Student: What is the target, and where does the binder sit?

Tutor: It is a SnoaL-like domain-containing protein from Ignavibacteria. Our 73-residue minibinder lies against a site made mostly of beta strands. All structures and binding effects here are computed, and none is measured.

Student: The target sequence is: MKNLIISFSVLCLFLSYSANTFAGDKEDVLALVSKNIDSFNKQDYKTYISNFVDDNTEFPYVVSPLRHDATMWKNFIEGTASLAYVNYHQQDEQVQLYNGNTAVVTAYFKFTWMEKGGMMNYQTGRASMVLVKQSGKWMVAHMHFSKMFD

The starting binder, our first template, is: KLNFDSKEEALAFLFDAAIDYLSPGGSGSMPVDEFKKLAKKDPEKRLKVIKESLREDYGNVDDDVDELFDEVL

This is the structural model for those sequences.
């Protein structure tokens, strides 16, 4: 009876811990993705930049070179800060978790923006994000945006 | 509830809501004056589209949309 009780209790704790860890990680990844989108849409670039690891990269939603250095970050921020309106939205998010510290998020997106001077623009496409967990926090390592069609 | 710093920002918001409802693929661009012309041509249909799009994110803002449309048209 004692050995059976110990074995059953340990198994229950293990299963509960494992299930809770995976559910928590998916929710935490999506919360970081949501924070990243919200900070971008509010043009809160201090918060937006803070969501990324130092050596992050991006293929942007336009046909542009890989963003991978401080100069390209500066140009991106200055370009988007000059817009009269920005709004990024994504849907049908899928999350893949690996090793408890790596995530891939895929989605379909729409980005709407307006240039000062009254040109309104939109683009739809596909988004892929790679996130890593550093010091207990999920952070963006890479983003890739591609057109859906013309 | 729906507050904007400029008429241009408000118009872009209405355009964004219309694009969400219509869900066009690909990409596009439109001058503000062209969007105004389309909205004036069939205002009842255009406002319905915008209101439907916004209810999912903001709840019932139909009166705010009507007021905004009158302000920026």
């Amino acid at each position: 009876m004692k050995n059976l009780i110990i074995s059953f209790s340990v198994l229950c704790l293990f299963l509960s811990y494992s299930a809770n860890t995976f559910a928590g990680d998916k929710e935490d990844v999506l919360a970081l993705v949501s924070k990243n989108i919200d900070s971008f849409n509010k043009q809160d670039y201090k918060t937006y930049i803070s969501n990324f690891v130092d050596d992050n990269t991006e293929f942007p939603y336009v046909v542009s070179p890989l963003r991978h250095d401080a100069t390209m970050w500066k140009n991106f921020i200055e370009g988007t800060a000059s817009l009269a309106y920005v709004n990024y939205h994504q849907q049908d998010e899928q999350v893949q978790l690996y090793n408890g510290n790596t995530a891939v998020v895929t989605a379909y997106f729409k980005f709407t923006w307006m240039e000062k001077g009254g040109m309104m623009n939109y683009q739809t496409g596909r988004a892929s994000m790679v996130l890593v967990k550093q010091s207990g926090k999920w952070m963006v390592a890479h983003m890739h945006f591609s057109k859906m069609f013309d | 509830k729906l507050n904007f710093d400029s008429k241009e920002e408000a118009l872009a918001f209405l355009f964004d809501a219309a694009i969400d409802y219509l869900s066009p693929g690909g990409s596009g661009s439109m001058p503000v004056d062209e969007f105004k012309k389309l909205a004036k041509k069939d205002p009842e249909k255009r406002l319905k589209v915008i209101k439907e799009s916004l209810r999912e994110d903001y709840g019932n803002v139909d009166d705010d949309v009507d007021e905004l449309f009158d302000e920026v048209l």

How do p.Leu11Met and p.Ala12His in the binder's first helix fare?

Tutor: They are predicted to impair binding greatly. Leu11 only grazes the target's Met120, while Ala12 nestles against its Tyr85 and Met114. Histidine may be too bulky there, but this candidate has no reliable pose to confirm that.

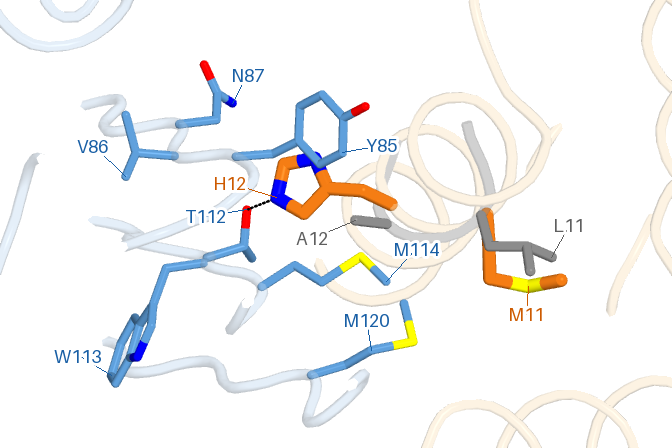
Binder mutations p.Ala12His and p.Leu11Met near target Tyr85, Met114 and Met120, with old side chains gray, new ones orange and target residues blue. Dashes in these pictures mark polar contacts in a single prediction; a bond that most other predictions lack is treated as absent in the text.

Student: And p.Phe15Tyr with p.Ile19Leu, along the same helix?

Tutor: The pair scores level with the template. Tyr15 retains phenylalanine's contacts with the target's Thr112 and Met120 but not Tyr122, which Leu19 touches just as isoleucine does. Similar shapes seem tolerated.

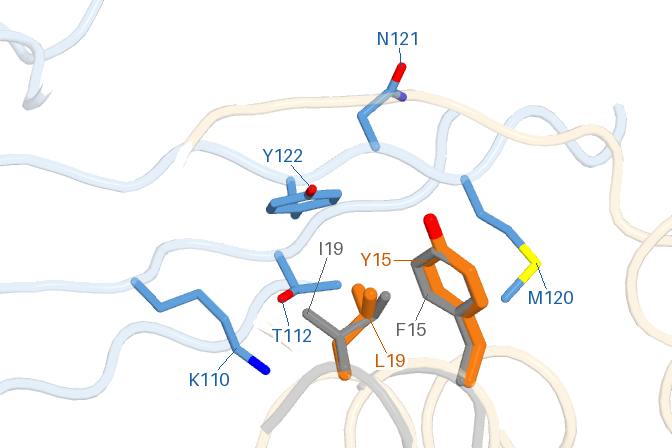
Mutations p.Phe15Tyr and p.Ile19Leu by target Thr112, Met120 and Tyr122, with the old binder overlaid on the new pose.

Student: What about p.Ser27Val in the binder's strand and p.Phe35Leu in its second helix?

Tutor: They come out far behind in the prediction. In the template, Ser27 rests on the target's Gln123 and Phe35 on Met120. Losing a hydroxyl or an aromatic ring could matter, but the binder's placement becomes too uncertain to tell.

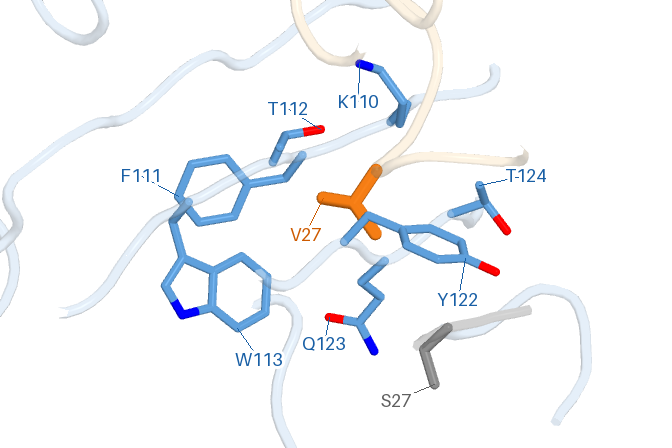
Mutation p.Ser27Val near target Gln123, overlaid on the earlier pose.

Student: Suppose we combine p.Leu11Phe with p.Gly26Tyr?

Tutor: That scores below the template, with no dependable pose. Leu11 makes little contact, whereas Gly26, in a loop, hydrogen-bonds through its backbone to the target's Thr124. Tyrosine may not adopt glycine's conformation, though either new ring could be responsible.

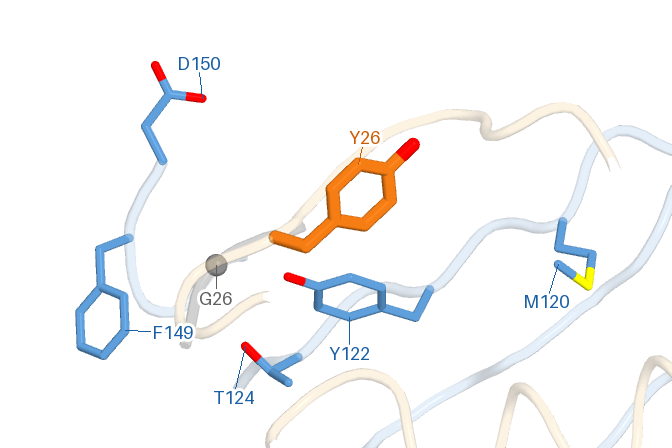
Mutation p.Gly26Tyr near target Thr124 and Phe149, overlaid on the earlier pose.

Student: What happens with p.Asp16Phe and p.Ser29Asp?

Tutor: Predicted binding is severely impaired, and the pose is unresolved. Asp16, in the first helix, hydrogen-bonds to the target's Tyr85, Asn87 and Thr112 and forms a salt bridge with Lys110. Phenylalanine's side chain can do neither. Asp29 also puts a charge where the strand meets the target's Met119 and Asn121.

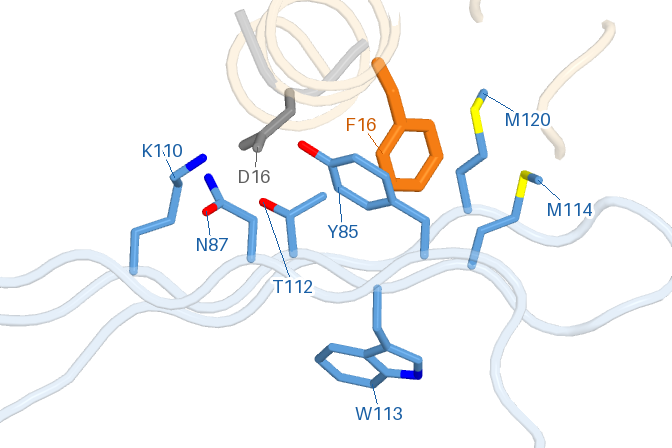
Mutation p.Asp16Phe near target Tyr85, Asn87, Lys110 and Thr112, overlaid on the earlier pose.

Student: How about p.Glu9Met with p.Asp16Tyr?

Tutor: This candidate comes out behind in the prediction, without a trustworthy pose. Glu9, in the first helix, only brushes the target's Ala84, Tyr85 and Met114. I suspect Tyr16 more, since its hydroxyl sits much farther out than aspartate's carboxylate.

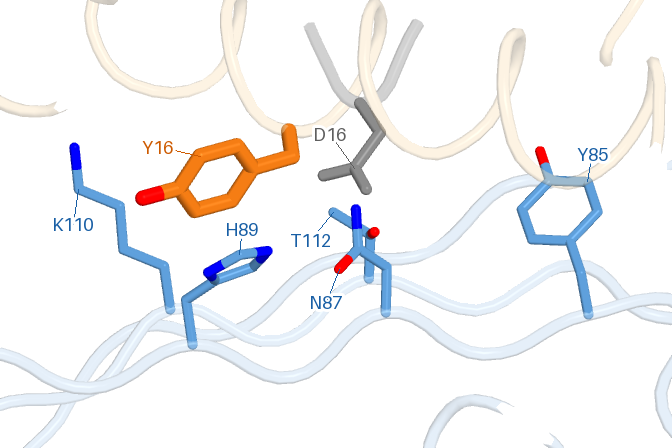
Mutation p.Asp16Tyr near target Tyr85, Asn87, Lys110 and Thr112.

Student: And p.Asp16Gln with p.Gly28Arg?

Tutor: They score far below the template, and no convincing pose emerges. Glutamine is longer than aspartate and uncharged. Gly28 pairs backbone to backbone with the target's Tyr122, and arginine could crowd that strand pairing. Either might explain the drop.

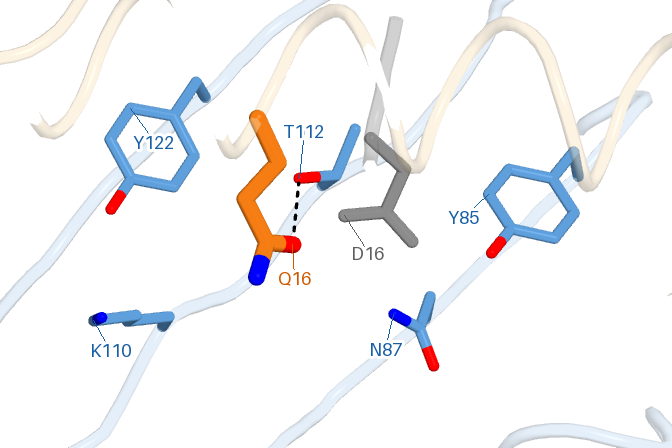
Mutation p.Asp16Gln near target Tyr85, Asn87, Lys110 and Thr112.

Student: What do p.Glu9Val and p.Asp57Glu do?

Tutor: They are predicted to improve binding, giving a new template. Val9 skims the same target residues as glutamate, and position 57, in the third helix, makes no lasting contact either way. The binder's Ser23 gains a hydrogen bond to the target's Tyr122, but the mutated residues' own contacts don't explain the gain.

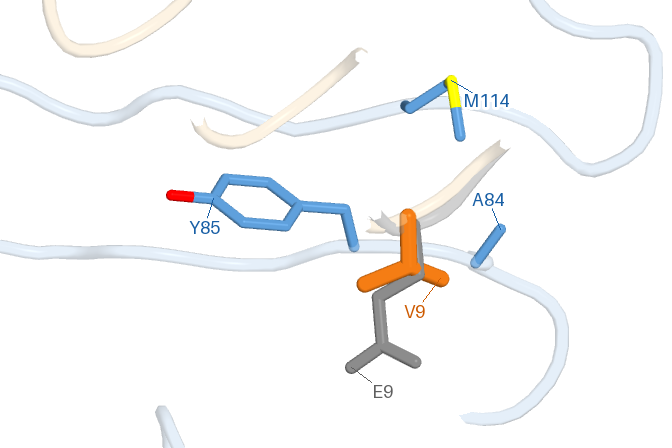
Mutation p.Glu9Val beside target Ala84, Tyr85 and Met114.

Student: From there, what about p.Ile19Gln and p.Pro31Ser?

Tutor: Predicted binding is essentially unchanged, so the template stays. Gln19 still touches the target's Tyr122 and adds a hydrogen bond involving backbone with Lys110. In the strand, Ser31 loosens proline's contact with Met119. Binder Ser29 trades packing for a hydrogen bond with target Asn121, while Ser23 loses Tyr122. These shifts may cancel.

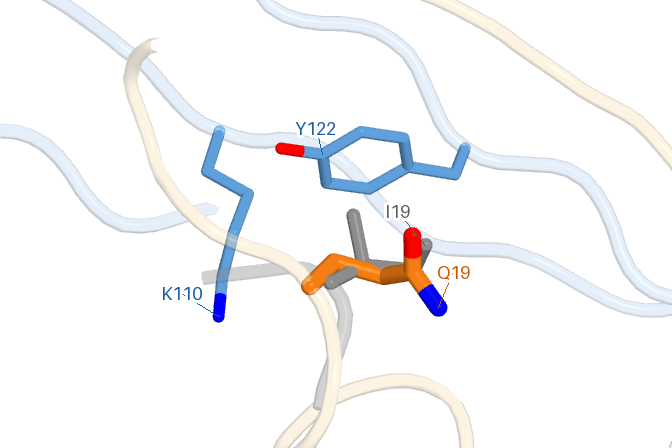
Mutation p.Ile19Gln by target Lys110 and Tyr122, with the old binder overlaid on the new pose.

Student: And p.Met30Asp with p.Pro31Ser?

Tutor: That candidate falls far behind in the prediction and cannot be placed reliably. Met30's backbone hydrogen-bonds to the backbone of the target's Met120. Since Ser31 is tolerated in the previous candidate, aspartate is the likelier cause: it is charged and poorly suited to strands.

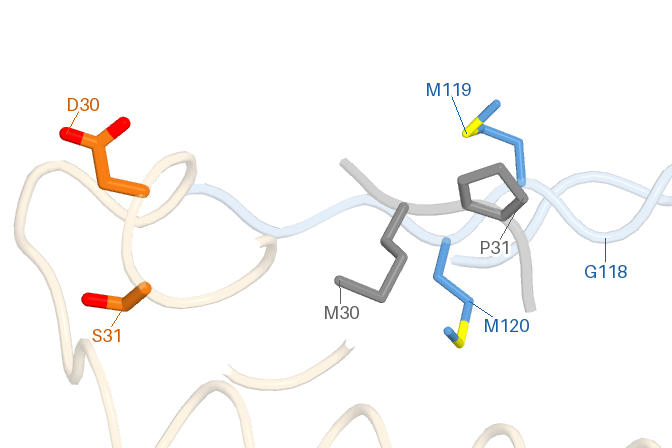
Mutations p.Met30Asp and p.Pro31Ser near target Gly118, Met119 and Met120, overlaid on the earlier pose.

Student: How does p.Leu11Met do alongside p.Ile19Val?

Tutor: It scores about even with the template. Met11 grazes the target's Met120 as leucine does, and Val19 keeps Tyr122 while adding contact with Lys110. This tolerance casts more suspicion on His12 in the first candidate.

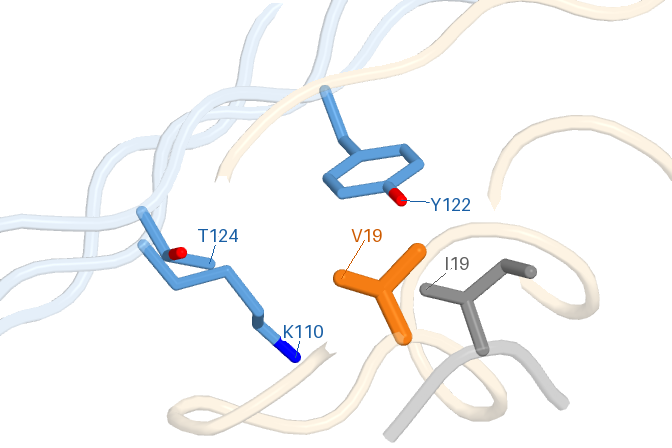
Mutation p.Ile19Val near target Lys110, Tyr122 and Thr124.

Student: What about p.Ile19Ala with p.Ser23Tyr?

Tutor: Together they come out far ahead in the prediction and become the template. Ala19 still touches the target's Tyr122. Tyr23, in the loop, keeps serine's packing against that ring but drops its hydrogen bond. Binder Asp20 now hydrogen-bonds to Tyr122, while Asp16 loses its bonds to target Lys110. Perhaps the smaller alanine makes room for aromatic packing, but neither mutation is assessed alone.

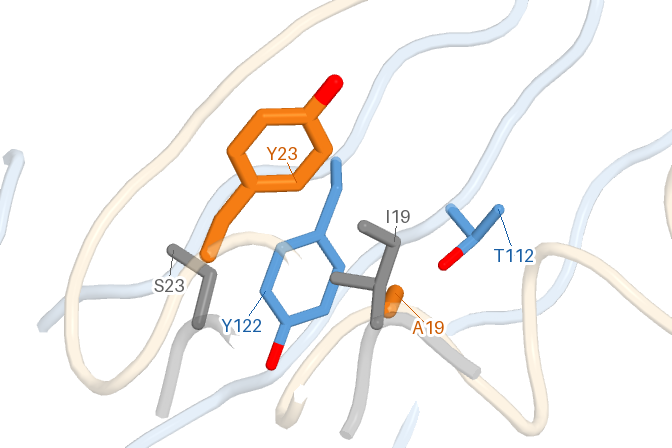
Mutations p.Ile19Ala and p.Ser23Tyr near target Thr112 and Tyr122.

Student: And p.Ala12Trp with p.Phe15Trp?

Tutor: These are predicted to impair binding sharply, leaving no credible pose. Ala12 fits against the target's Tyr85 and Met114, and Phe15 against Thr112, Met120 and Tyr122. Two tryptophans probably overfill that space.

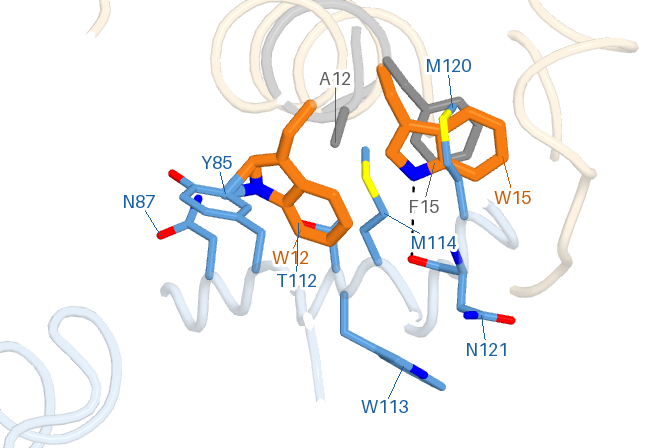
Mutations p.Ala12Trp and p.Phe15Trp near target Tyr85, Thr112, Met114 and Met120.

Student: What comes of p.Pro31Ser with p.Arg46Phe?

Tutor: The pair scores above the template and replaces it. Ser31 swaps proline's packing on the target's Met119 for glancing contacts with Gly118, Met119 and Met120. Position 46, in the third helix, has no persistent target contact before or after. The contacts leave this gain unexplained.

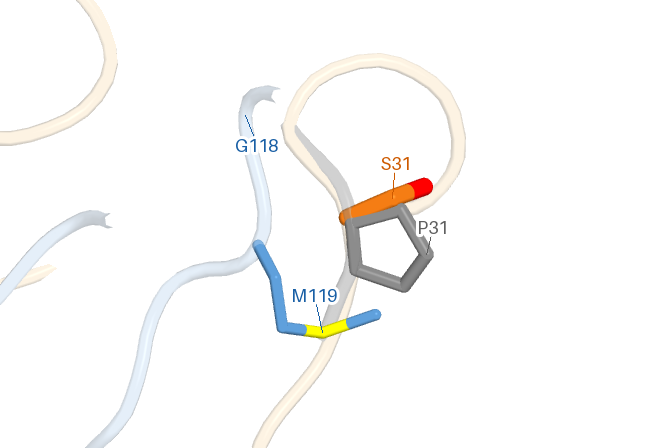
Mutation p.Pro31Ser beside target Gly118 and Met119.

Student: How do p.Phe13Gln and p.Asp16Ala compare?

Tutor: They score well below the template, a large drop. In the first helix, Gln13 meets the target's Tyr85 more closely than phenylalanine does, and Phe15 gains contact with Asn121. Ala16, however, merely touches Thr112, losing the hydrogen bonds to Tyr85, Asn87 and Thr112. That loss is the likely cost.

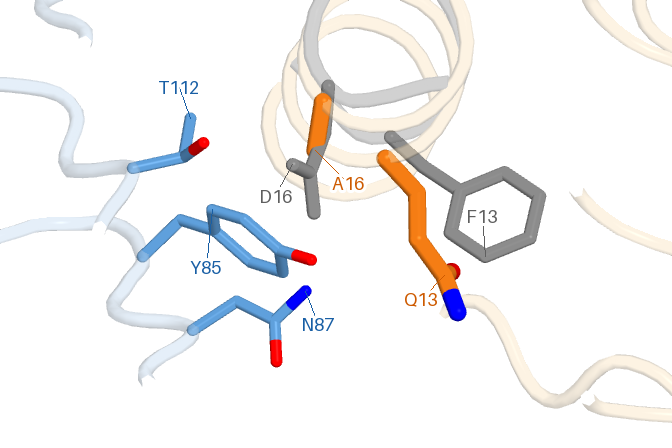
Mutations p.Asp16Ala and p.Phe13Gln by target Tyr85, Asn87 and Thr112.

Student: And p.Asp16Glu with p.Met30Ala?

Tutor: They come out behind in the prediction. Glu16 keeps hydrogen bonds to the target's Tyr85 and Asn87 but not Thr112, perhaps because it is longer. Ala30 preserves the backbone pairing. Binder Glu8 and Phe15 gain contacts with target Met114 and Asn121, respectively, but Val32 loses Met120. Either mutation could contribute.

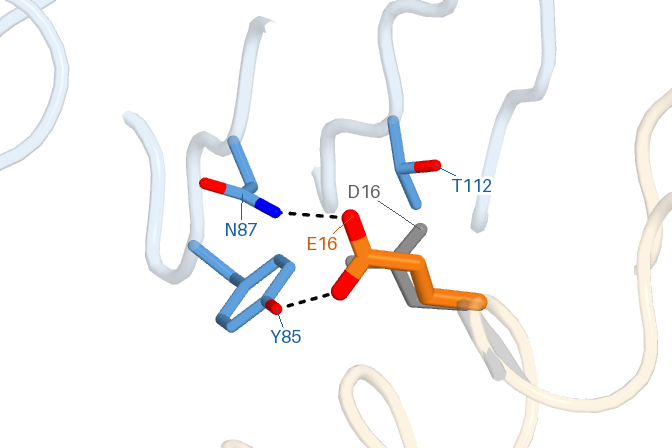
Mutation p.Asp16Glu by target Tyr85, Asn87 and Thr112.

Student: Which design is best overall?

Tutor: The one carrying p.Glu9Val, p.Ile19Ala, p.Ser23Tyr, p.Pro31Ser, p.Arg46Phe and p.Asp57Glu. It scores far above the start, with a confidently predicted interface.

Its sequence is: KLNFDSKEVALAFLFDAAADYLYPGGSGSMSVDEFKKLAKKDPEKFLKVIKESLREEYGNVDDDVDELFDEVL

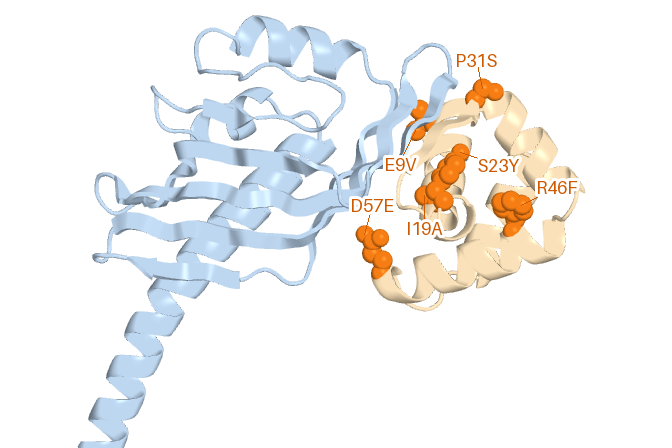
The final complex, with the target pale blue, the binder pale orange and side chains that differ from the start as orange spheres.

Student: So what does this target want from a binder?

Tutor: The predictions favor a helix against the target's sheet and a strand paired along its edge. In the helix, they favor a small residue at 12, a ring like phenylalanine at 15, and aspartate at 16 to reach the target's Tyr85, Asn87 and Thr112. Position 19 is permissive, but alanine there with tyrosine at 23 does best around target Tyr122, alongside Asp20 and its salt bridge to Lys110.

Binder Gly26, Gly28, Met30 and Val32 supply backbone hydrogen bonds to target Thr124, Tyr122, Met120 and Gly118, respectively, while hydrophobic Val32 and Phe35 cover Met120. Since the mutations come in pairs, individual effects remain inferences, but the predictions favor avoiding bulk at 12, 26 and 28, negative charge at 29 and 30, and any replacement of Asp16.